Nanobody variants against a short-chain dehydrogenase/reductase

One glutamine stands out on a helix of our target, a short-chain dehydrogenase/reductase (SDR) from Burkholderiaceae. The starting nanobody surrounds it with hydrogen bonds and packed side chains. Every structure here is a prediction, and every binding outcome is inferred from those structures rather than measured.

The target sequence is: MSNLEGKVAVVTGGTGGIGKGVALQLAAAGATVVISGRSVAKADAVLAELRQSGATADFIAGDVRSKDDMTALAEETASRYGGIDIVVANAGGNDDEARSPQVRGPFVEIDLARVAAVVAENTSAKLLPVQAALPFMRPRGGGSVIFLTSEGGRVPTPGQTAVSTFAGGLIRASKVIARELARDRIRVNCVCVTVVRDSPSWEAVFGEASKVSEHHRKQYEKIVAGCPLGVAAPTDIGRVVAFLASDESAYLTGATLSPTGGLTIH

The starting nanobody is: QLQLVESGGGLVQAGGSMRLSCAASRNIDDDSEGWHRQAPGKQRELVAFIYKNKQYYADSVKGRFTISRDNTKNTVYLQMNSLKVEDTAVYYCAAFDFEITRMYWGQGTQVTVSS

Backbone model:
Amino acid sequence: MSNLEGKVAVVTGGTGGIGKGVALQLAAAGATVVISGRSVAKADAVLAELRQSGATADFIAGDVRSKDDMTALAEETASRYGGIDIVVANAGGNDDEARSPQVRGPFVEIDLARVAAVVAENTSAKLLPVQAALPFMRPRGGGSVIFLTSEGGRVPTPGQTAVSTFAGGLIRASKVIARELARDRIRVNCVCVTVVRDSPSWEAVFGEASKVSEHHRKQYEKIVAGCPLGVAAPTDIGRVVAFLASDESAYLTGATLSPTGGLTIH
Amino acid sequence: QLQLVESGGGLVQAGGSMRLSCAASRNIDDDSEGWHRQAPGKQRELVAFIYKNKQYYADSVKGRFTISRDNTKNTVYLQMNSLKVEDTAVYYCAAFDFEITRMYWGQGTQVTVSS
């Protein structure tokens, strides 16, 4: 198990799905964990679980699309806990819109104005919390930034024009940011996920009231059938993130990892 | 894989005492064992936990509640003294399994404190 004692972590979108699994794993590794999100009710439940692991845990409400909210998140975290060591940029800007048939589907049928808006929102949502945290990471003498995004940024999946754009762009941007921040001893790595159980995407596709097109559902069914190691739980992703957050990965920056259970090979 | 069964709840007068028990279906030495509660219309909240030599109590119960564990019986106890009407809630036993990073929950037991 990675050791994160004495580290302060911020996890955006930490109130459910993959973000919760990441938060639980970082807490179990000994980090102080600050989760961010919009739902106080979901946050209270997650905080209770984090705290029973023995970790110091906190919630700071915020919208990842708001520069002011992400500035306040970083400032309040640092005020309470002395700085920031780990940033997990997990929350998406508009995941429901990204899943709509007008954004996810055959290229000839999608609405490119809505695609462009989704690309902008999801890009902003990943970058703002990281930029806001930097003034509080640098005084710590180093740190680790982990961008969580889609495997659709690495493999050409039909129907994923919007996802490919914002995830592919984020993968490239993470390498630029990694080169710039290396002088501050801040590592920057990207984790590309596929289908993960109990995530919002999983619930949107396989939940009682499907919110996705027939094309989108069929793609997910193929992915589920095609994962040699089975479908990941959020904690499977959390273990990869904890490794990237820890000194065990001190020589890794600018890397992109695909914990896809063998669905994809790079 | 882990089952937790609470017992000991019921009705008690304010100022009284009650002991809750939580029996686990396996050895829990390496887990964090805790109690949560949910009052009507409120969110579930952590009350106390025990992990190895570490104990935690919510501010609202400090000095009144004591958590303990008998590892030979795989059982966790919550001794509740000086009970108040605001302690009325469903109390849930929970175990945090560090090996698989997962929380397990019991079914809950009602505690009602009458004035």
């Amino acid at each position: 198990m990675s050791n994160l004692e004495g580290k302060v972590a911020v996890v955006t979108g930490g109130t459910g799905g993959i973000g919760k699994g990441v938060a639980l794993q970082l807490a179990a590794a000994g980090a102080t964990v600050v989760i961010s999100g919009r739902s106080v009710a979901k946050a209270d439940a997650v905080l209770a679980e984090l705290r029973q692991s023995g970790a110091t845990a906190d919630f700071i409400a915020g919208d990842v699309r708001s520069k002011d909210d992400m500035t306040a998140l970083a400032e309040e975290t640092a005020s309470r806990y002395g700085g920031i060591d780990i940033v997990v940029a997990n929350a998406g800007g508009n995941d429901d819109e990204a899943r709509s048939p007008q954004v996810r589907g055959p290229f000839v049928e999608i609405d490119l104005a809505r695609v462009a808006a989704v690309v902008a929102e999801n890009t902003s949502a990943k970058l703002l919390p990281v930029q806001a945290a930097l003034p509080f990471m640098r005084p710590r003498g180093g740190g680790s930034v982990i961008f969580l995004t889609s495997e659709g940024g690495r493999v050409p999946t039909p129907g994923q024009t919007a996802v490919s754009t914002f995830a592919g762009g984020l993968i490239r941007a993470s390498k630029v940011i990694a080169r710039e921040l290396a002088r501050d001893r801040i590592r920057v790595n990207c984790v590309c996920v596929t289908v993960v159980r109990d995530s919002p995407s999983w619930e949107a596709v396989f939940g009682e009231a499907s919110k996705v097109s027939e094309h989108h559902r069929k793609q997910y069914e193929k992915i589920v059938a095609g994962c040699p190691l089975g479908v990941a739980a959020p904690t499977d992703i959390g273990r990869v993130v904890a490794f990237l957050a820890s000194d065990e990965s001190a020589y890794l920056t600018g890397a992109t990892l695909s914990p896809t259970g063998g669905l994809t090979i790079h | 894989q882990l089952q937790l069964v609470e017992s000991g709840g019921g009705l008690v007068q304010a100022g009284g005492s009650m002991r809750l028990s939580c029996a686990a279906s396996r050895n829990i030495d390496d887990d964090s064992e805790g109690w949560h509660r949910q009052a009507p219309g409120k969110q579930r909240e952590l009350v106390a936990f025990i992990y190895k030599n570490k104990q935690y109590y919510a501010d609202s119960v400090k000095g009144r509640f004591t958590i303990s564990r008998d590892n030979t019986k795989n059982t966790v106890y919550l001794q509740m003294n000086s009970l108040k009407v605001e302690d009325t809630a469903v109390y849930y036993c929970a175990a945090f399994d560090f090996e698989i990073t997962r929380m397990y929950w019991g079914q809950g037991t009602q505690v009602t404190v009458s004035s």

Numbering runs sequentially along each chain, not by an antibody scheme. The glutamine is target Q52, which forms hydrogen bonds with binder S32, H36 and the backbone of A94. Each mutant is compared with the working design, the best so far.

Binder F96, in CDR3, rests against target A28 and S53. What happens when F96Y adds a hydroxyl to its ring? The mutation is predicted to impair binding, so F96 stays. No reliable pose emerges, but a hydroxyl may be costly to bury here without a partner.

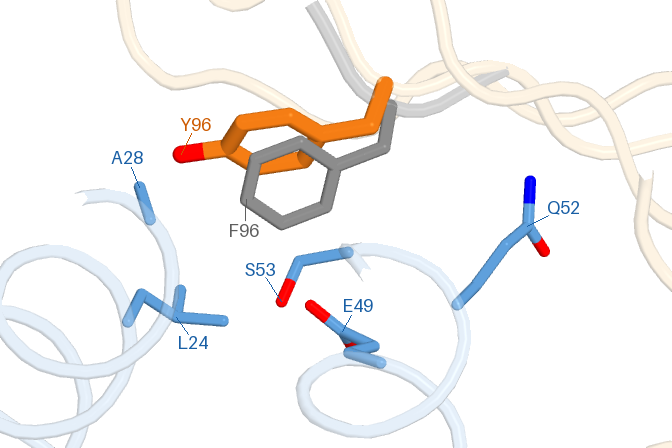
F96Y is overlaid on the earlier pose, with the old side chain gray, the new one orange, and target L24, A28, E49, Q52 and S53 blue. Each close-up shows one of several predicted models, with close polar atoms joined by dashes; the text follows the consensus of the predictions, so the two can differ.

Binder G34, in CDR1, only grazes target Q52. How does G34S, which supplies a small polar side chain, fare? It is predicted to impair binding, and we keep glycine. The mutant cannot be placed with confidence; perhaps there is little room beside Q52.

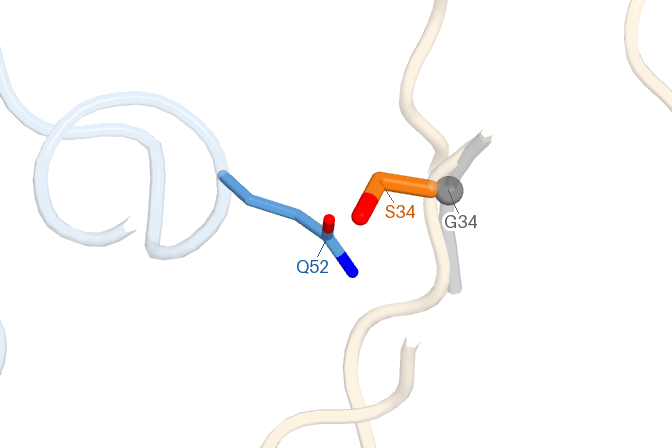
G34S is overlaid on the earlier pose beside target Q52.

In CDR3, binder T101 packs against target L24 and Q25 and hydrogen-bonds to Q25. What if T101V trades its hydroxyl for a methyl? The trade is predicted to improve binding, and V101 enters the working design. Valine loses the hydrogen bond but keeps the packing and reaches target A28, suggesting that this patch rewards nonpolar contact.

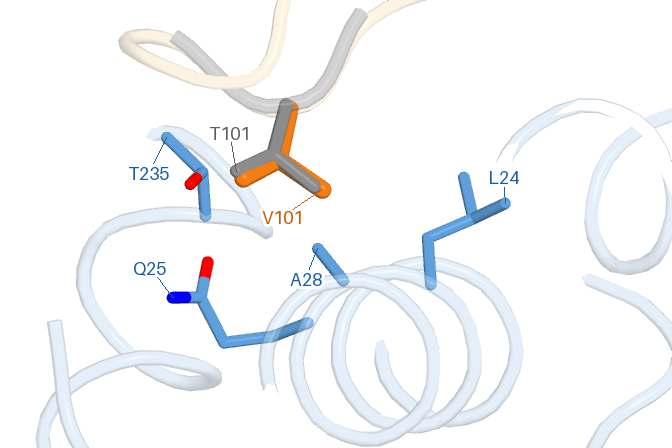
T101V is shown with target L24, Q25, A28 and T235.

Return to binder G34, at the edge of target Q52. What does the amide of G34N do? This mutation is predicted to impair binding severely and is set aside. With no trustworthy pose, we can only infer that serine and asparagine both crowd the site or disturb a backbone shape that suits glycine.

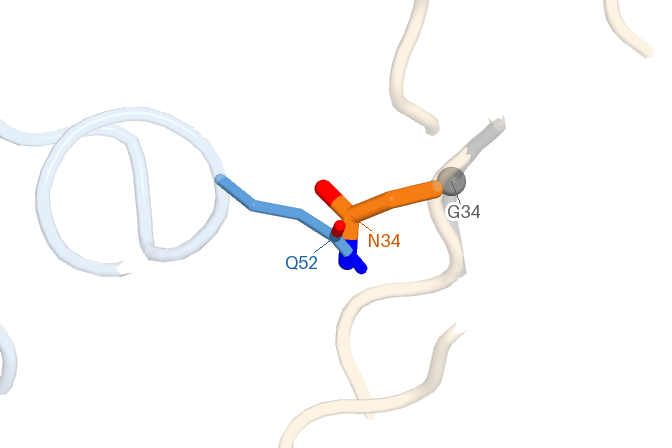
G34N is superimposed on the earlier pose near target Q52.

Binder F96 now touches target L24 as well as A28 and S53. How about F96R, with its long, positively charged side chain? Predicted binding is greatly impaired, and the ring stays. The model settles on no clear pose, plausibly because a charge sits poorly against leucine and alanine.

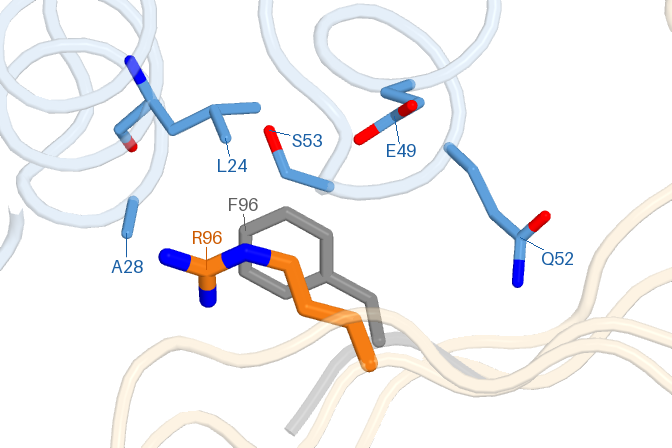
F96R is overlaid on the earlier pose among target L24, A28, E49, Q52 and S53.

And F96L, which offers the same target L24, A28 and S53 a branched hydrocarbon in place of the ring? It too is predicted to impair binding sharply and is dropped. Its pose is uncertain, but the three replacements together suggest a need for both the shape and the nonpolar character of phenylalanine.

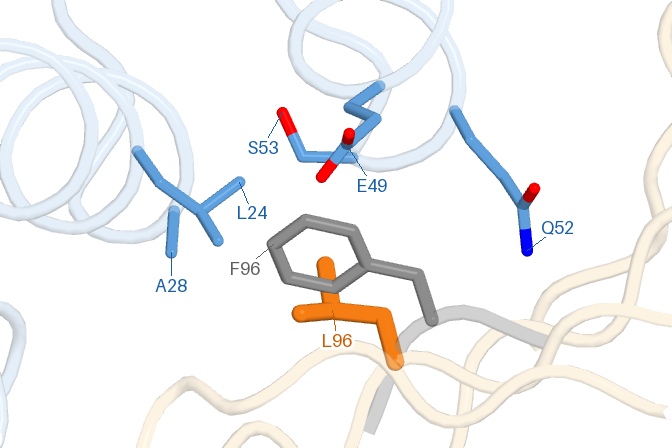
F96L appears with target L24, A28, E49, Q52 and S53.

Binder F49, in CDR2, lies against target R51, Q52 and G54. What would you expect from F49L? A large impairment of binding is predicted, so F49 remains. There is no dependable pose to inspect, though leucine probably covers the end of the helix less well than a broad, flat ring.

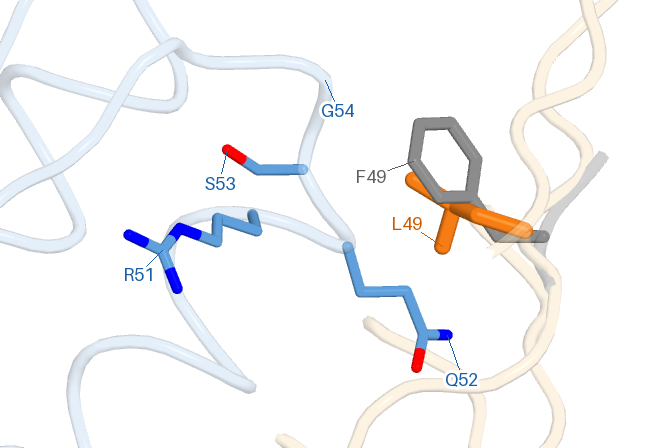
F49L is laid onto the earlier pose beside target R51, Q52, S53 and G54.

Binder S32, in CDR1, nestles against target Q52, with hydrogen bonds involving the backbone of each. Where does S32K, a change to lysine, take us? It is predicted to impair binding heavily, and serine is retained. No convincing pose is found. Lysine likely cannot fit this close approach or reproduce the short reach of the hydroxyl.

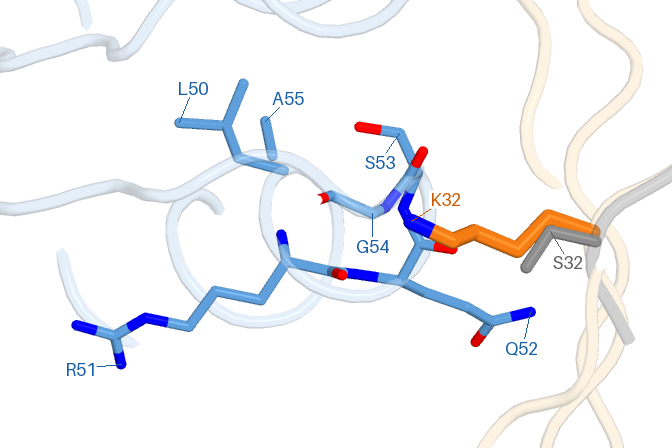
S32K is superimposed on the earlier pose along target L50 through A55.

Binder I100, in CDR3, makes a backbone hydrogen bond to target T235. What follows when I100D puts an acid there? Binding is predicted to improve, and we carry D100 forward. The hydrogen bond is gone, and aspartate only brushes target T235 and R239. Its negative charge may suit the nearby arginine, but these light contacts do not establish a cause.

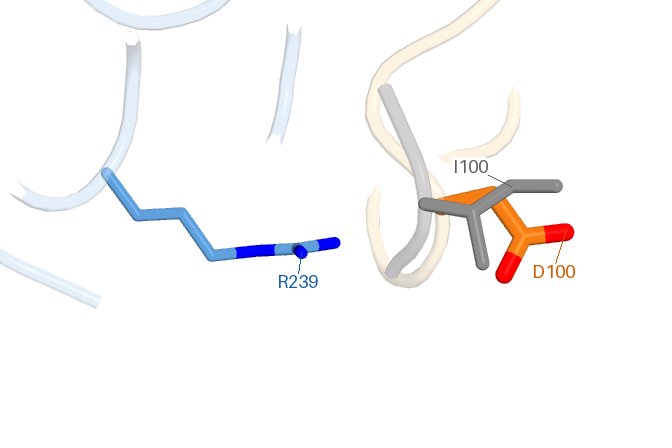
I100D is shown beside target R239.

Binder Y51, in CDR2, has no lasting contact with the target. Does Y51I make a difference? It is predicted to impair binding greatly, so tyrosine stays. Isoleucine scarcely meets target S53, while binder F49 loses its packing against target G54. The tyrosine may therefore help hold its neighbors in position.

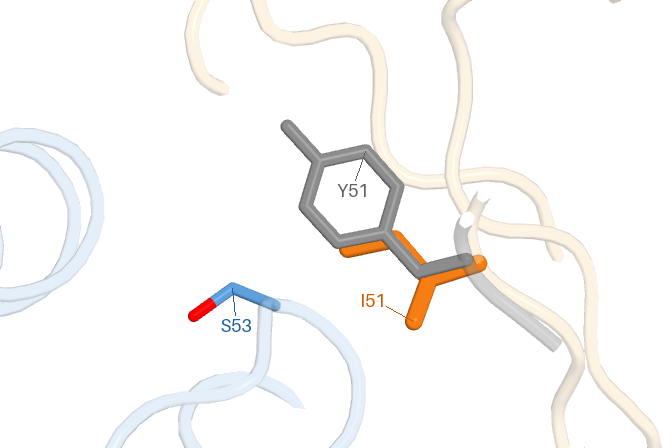
Y51I is shown with target S53.

Binder V101 now packs against target L24, Q25 and T235. With D100 next door, how does the reversal V101T fare? Restoring threonine is predicted to impair binding strongly, and we keep valine. The hydrogen bond to Q25 returns and packing there persists, but packing against L24 and T235 is lost. Again, nonpolar coverage seems worth more than that bond.

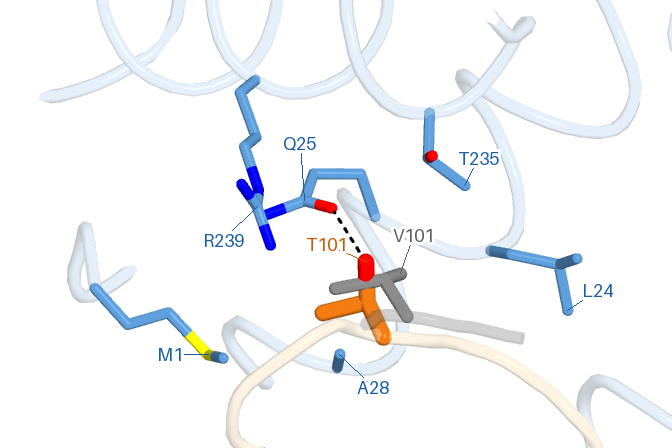
V101T appears among target M1, L24, Q25, A28, T235 and R239.

Binder M103, in CDR3, lies along target E49 and Q52. What does an aromatic ring bring in M103Y? Predicted binding is badly impaired, and the working design is unchanged. The mutant has no well-defined pose; a rigid ring may not fit where flexible methionine does.

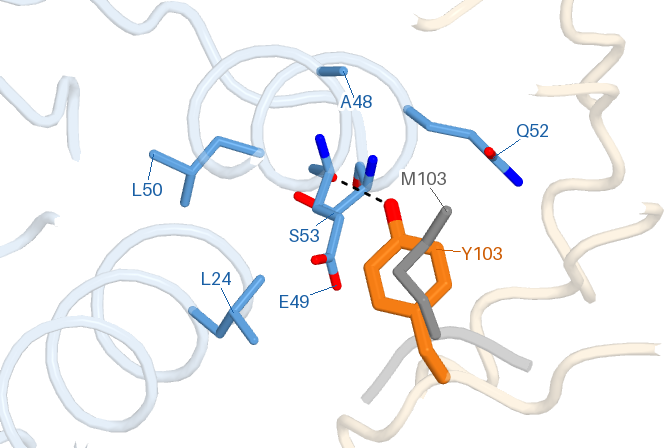
M103Y is shown with nearby target residues including A48, E49, Q52 and S53.

Binder E33, in CDR1, makes only glancing contact with target Q52. What if E33V replaces the acid with a small branched side chain? This is predicted to improve binding, and V33 joins the working design. Its contact with Q52 is just as faint, so the contacts do not explain the gain. Valine might steady the backbone between binder S32 and G34.

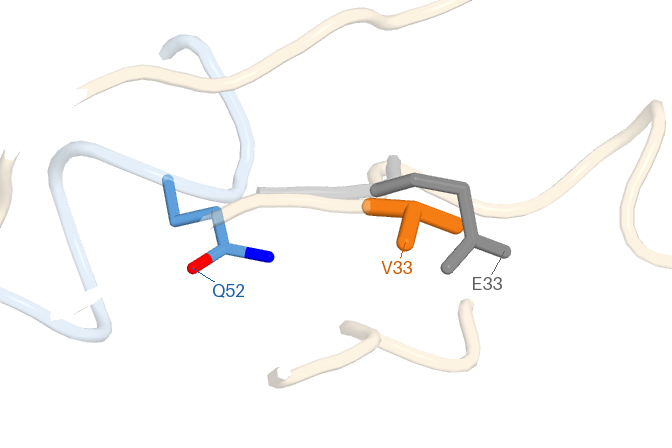
E33V is shown next to target Q52.

Consider binder M103 again, against target E49 and Q52. How does the short, polar replacement M103S compare? It is predicted to impair binding by a wide margin, so methionine remains. Serine hydrogen-bonds to E49 but gives up the packing against both residues. Taken with the tyrosine mutant, this suggests that the position needs a long, flexible, nonpolar chain.

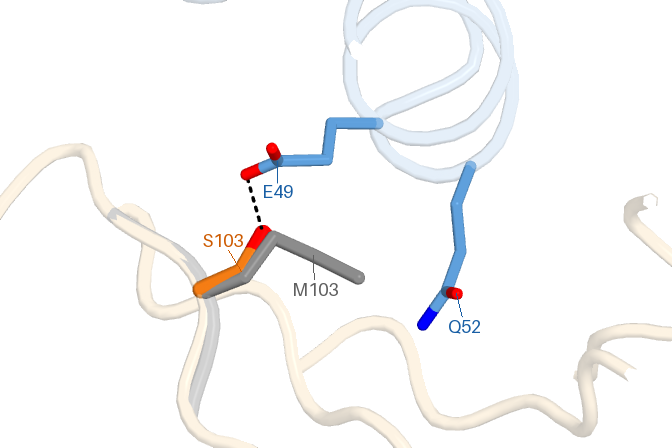
M103S is shown with target E49 and Q52.

The best design overall carries T101V, I100D and E33V, which together are predicted to improve binding greatly over the start, and its interface is modelled with confidence.

Its sequence is: QLQLVESGGGLVQAGGSMRLSCAASRNIDDDSVGWHRQAPGKQRELVAFIYKNKQYYADSVKGRFTISRDNTKNTVYLQMNSLKVEDTAVYYCAAFDFEDVRMYWGQGTQVTVSS

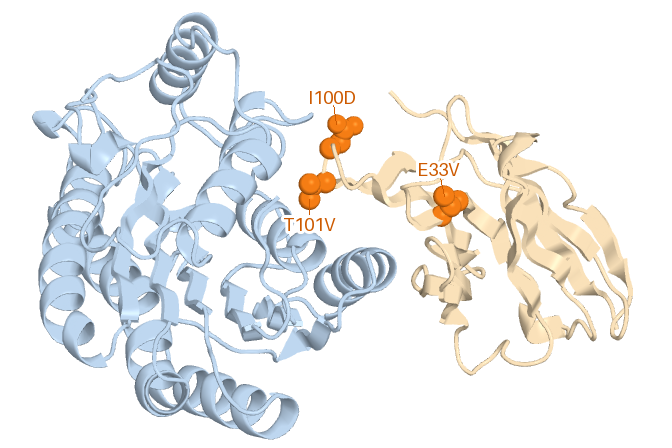
The whole final complex shows the target in pale blue and the binder in pale orange, with side chains that differ from the start as orange spheres.

So what does this target want from a binder? The predictions favor a close enclosure of target Q52, with a small hydrogen-bonding serine at binder position 32, glycine at 34, an aromatic ring at 49 and flexible methionine at 103. Binder H36, L46, A94 and W105 also engage that helix, though none was varied. Around target L24, Q25 and A28, the preference is for nonpolar packing by binder F96 and V101, alongside the untested F98.

At the margins, the predictions favor binder V33, Y51 and D100, despite their scant contact. They argue against adding bulk beside target Q52, shrinking binder F49 or F96 to leucine, placing polar groups at 96, and exchanging packing for a hydrogen bond at 101 or 103.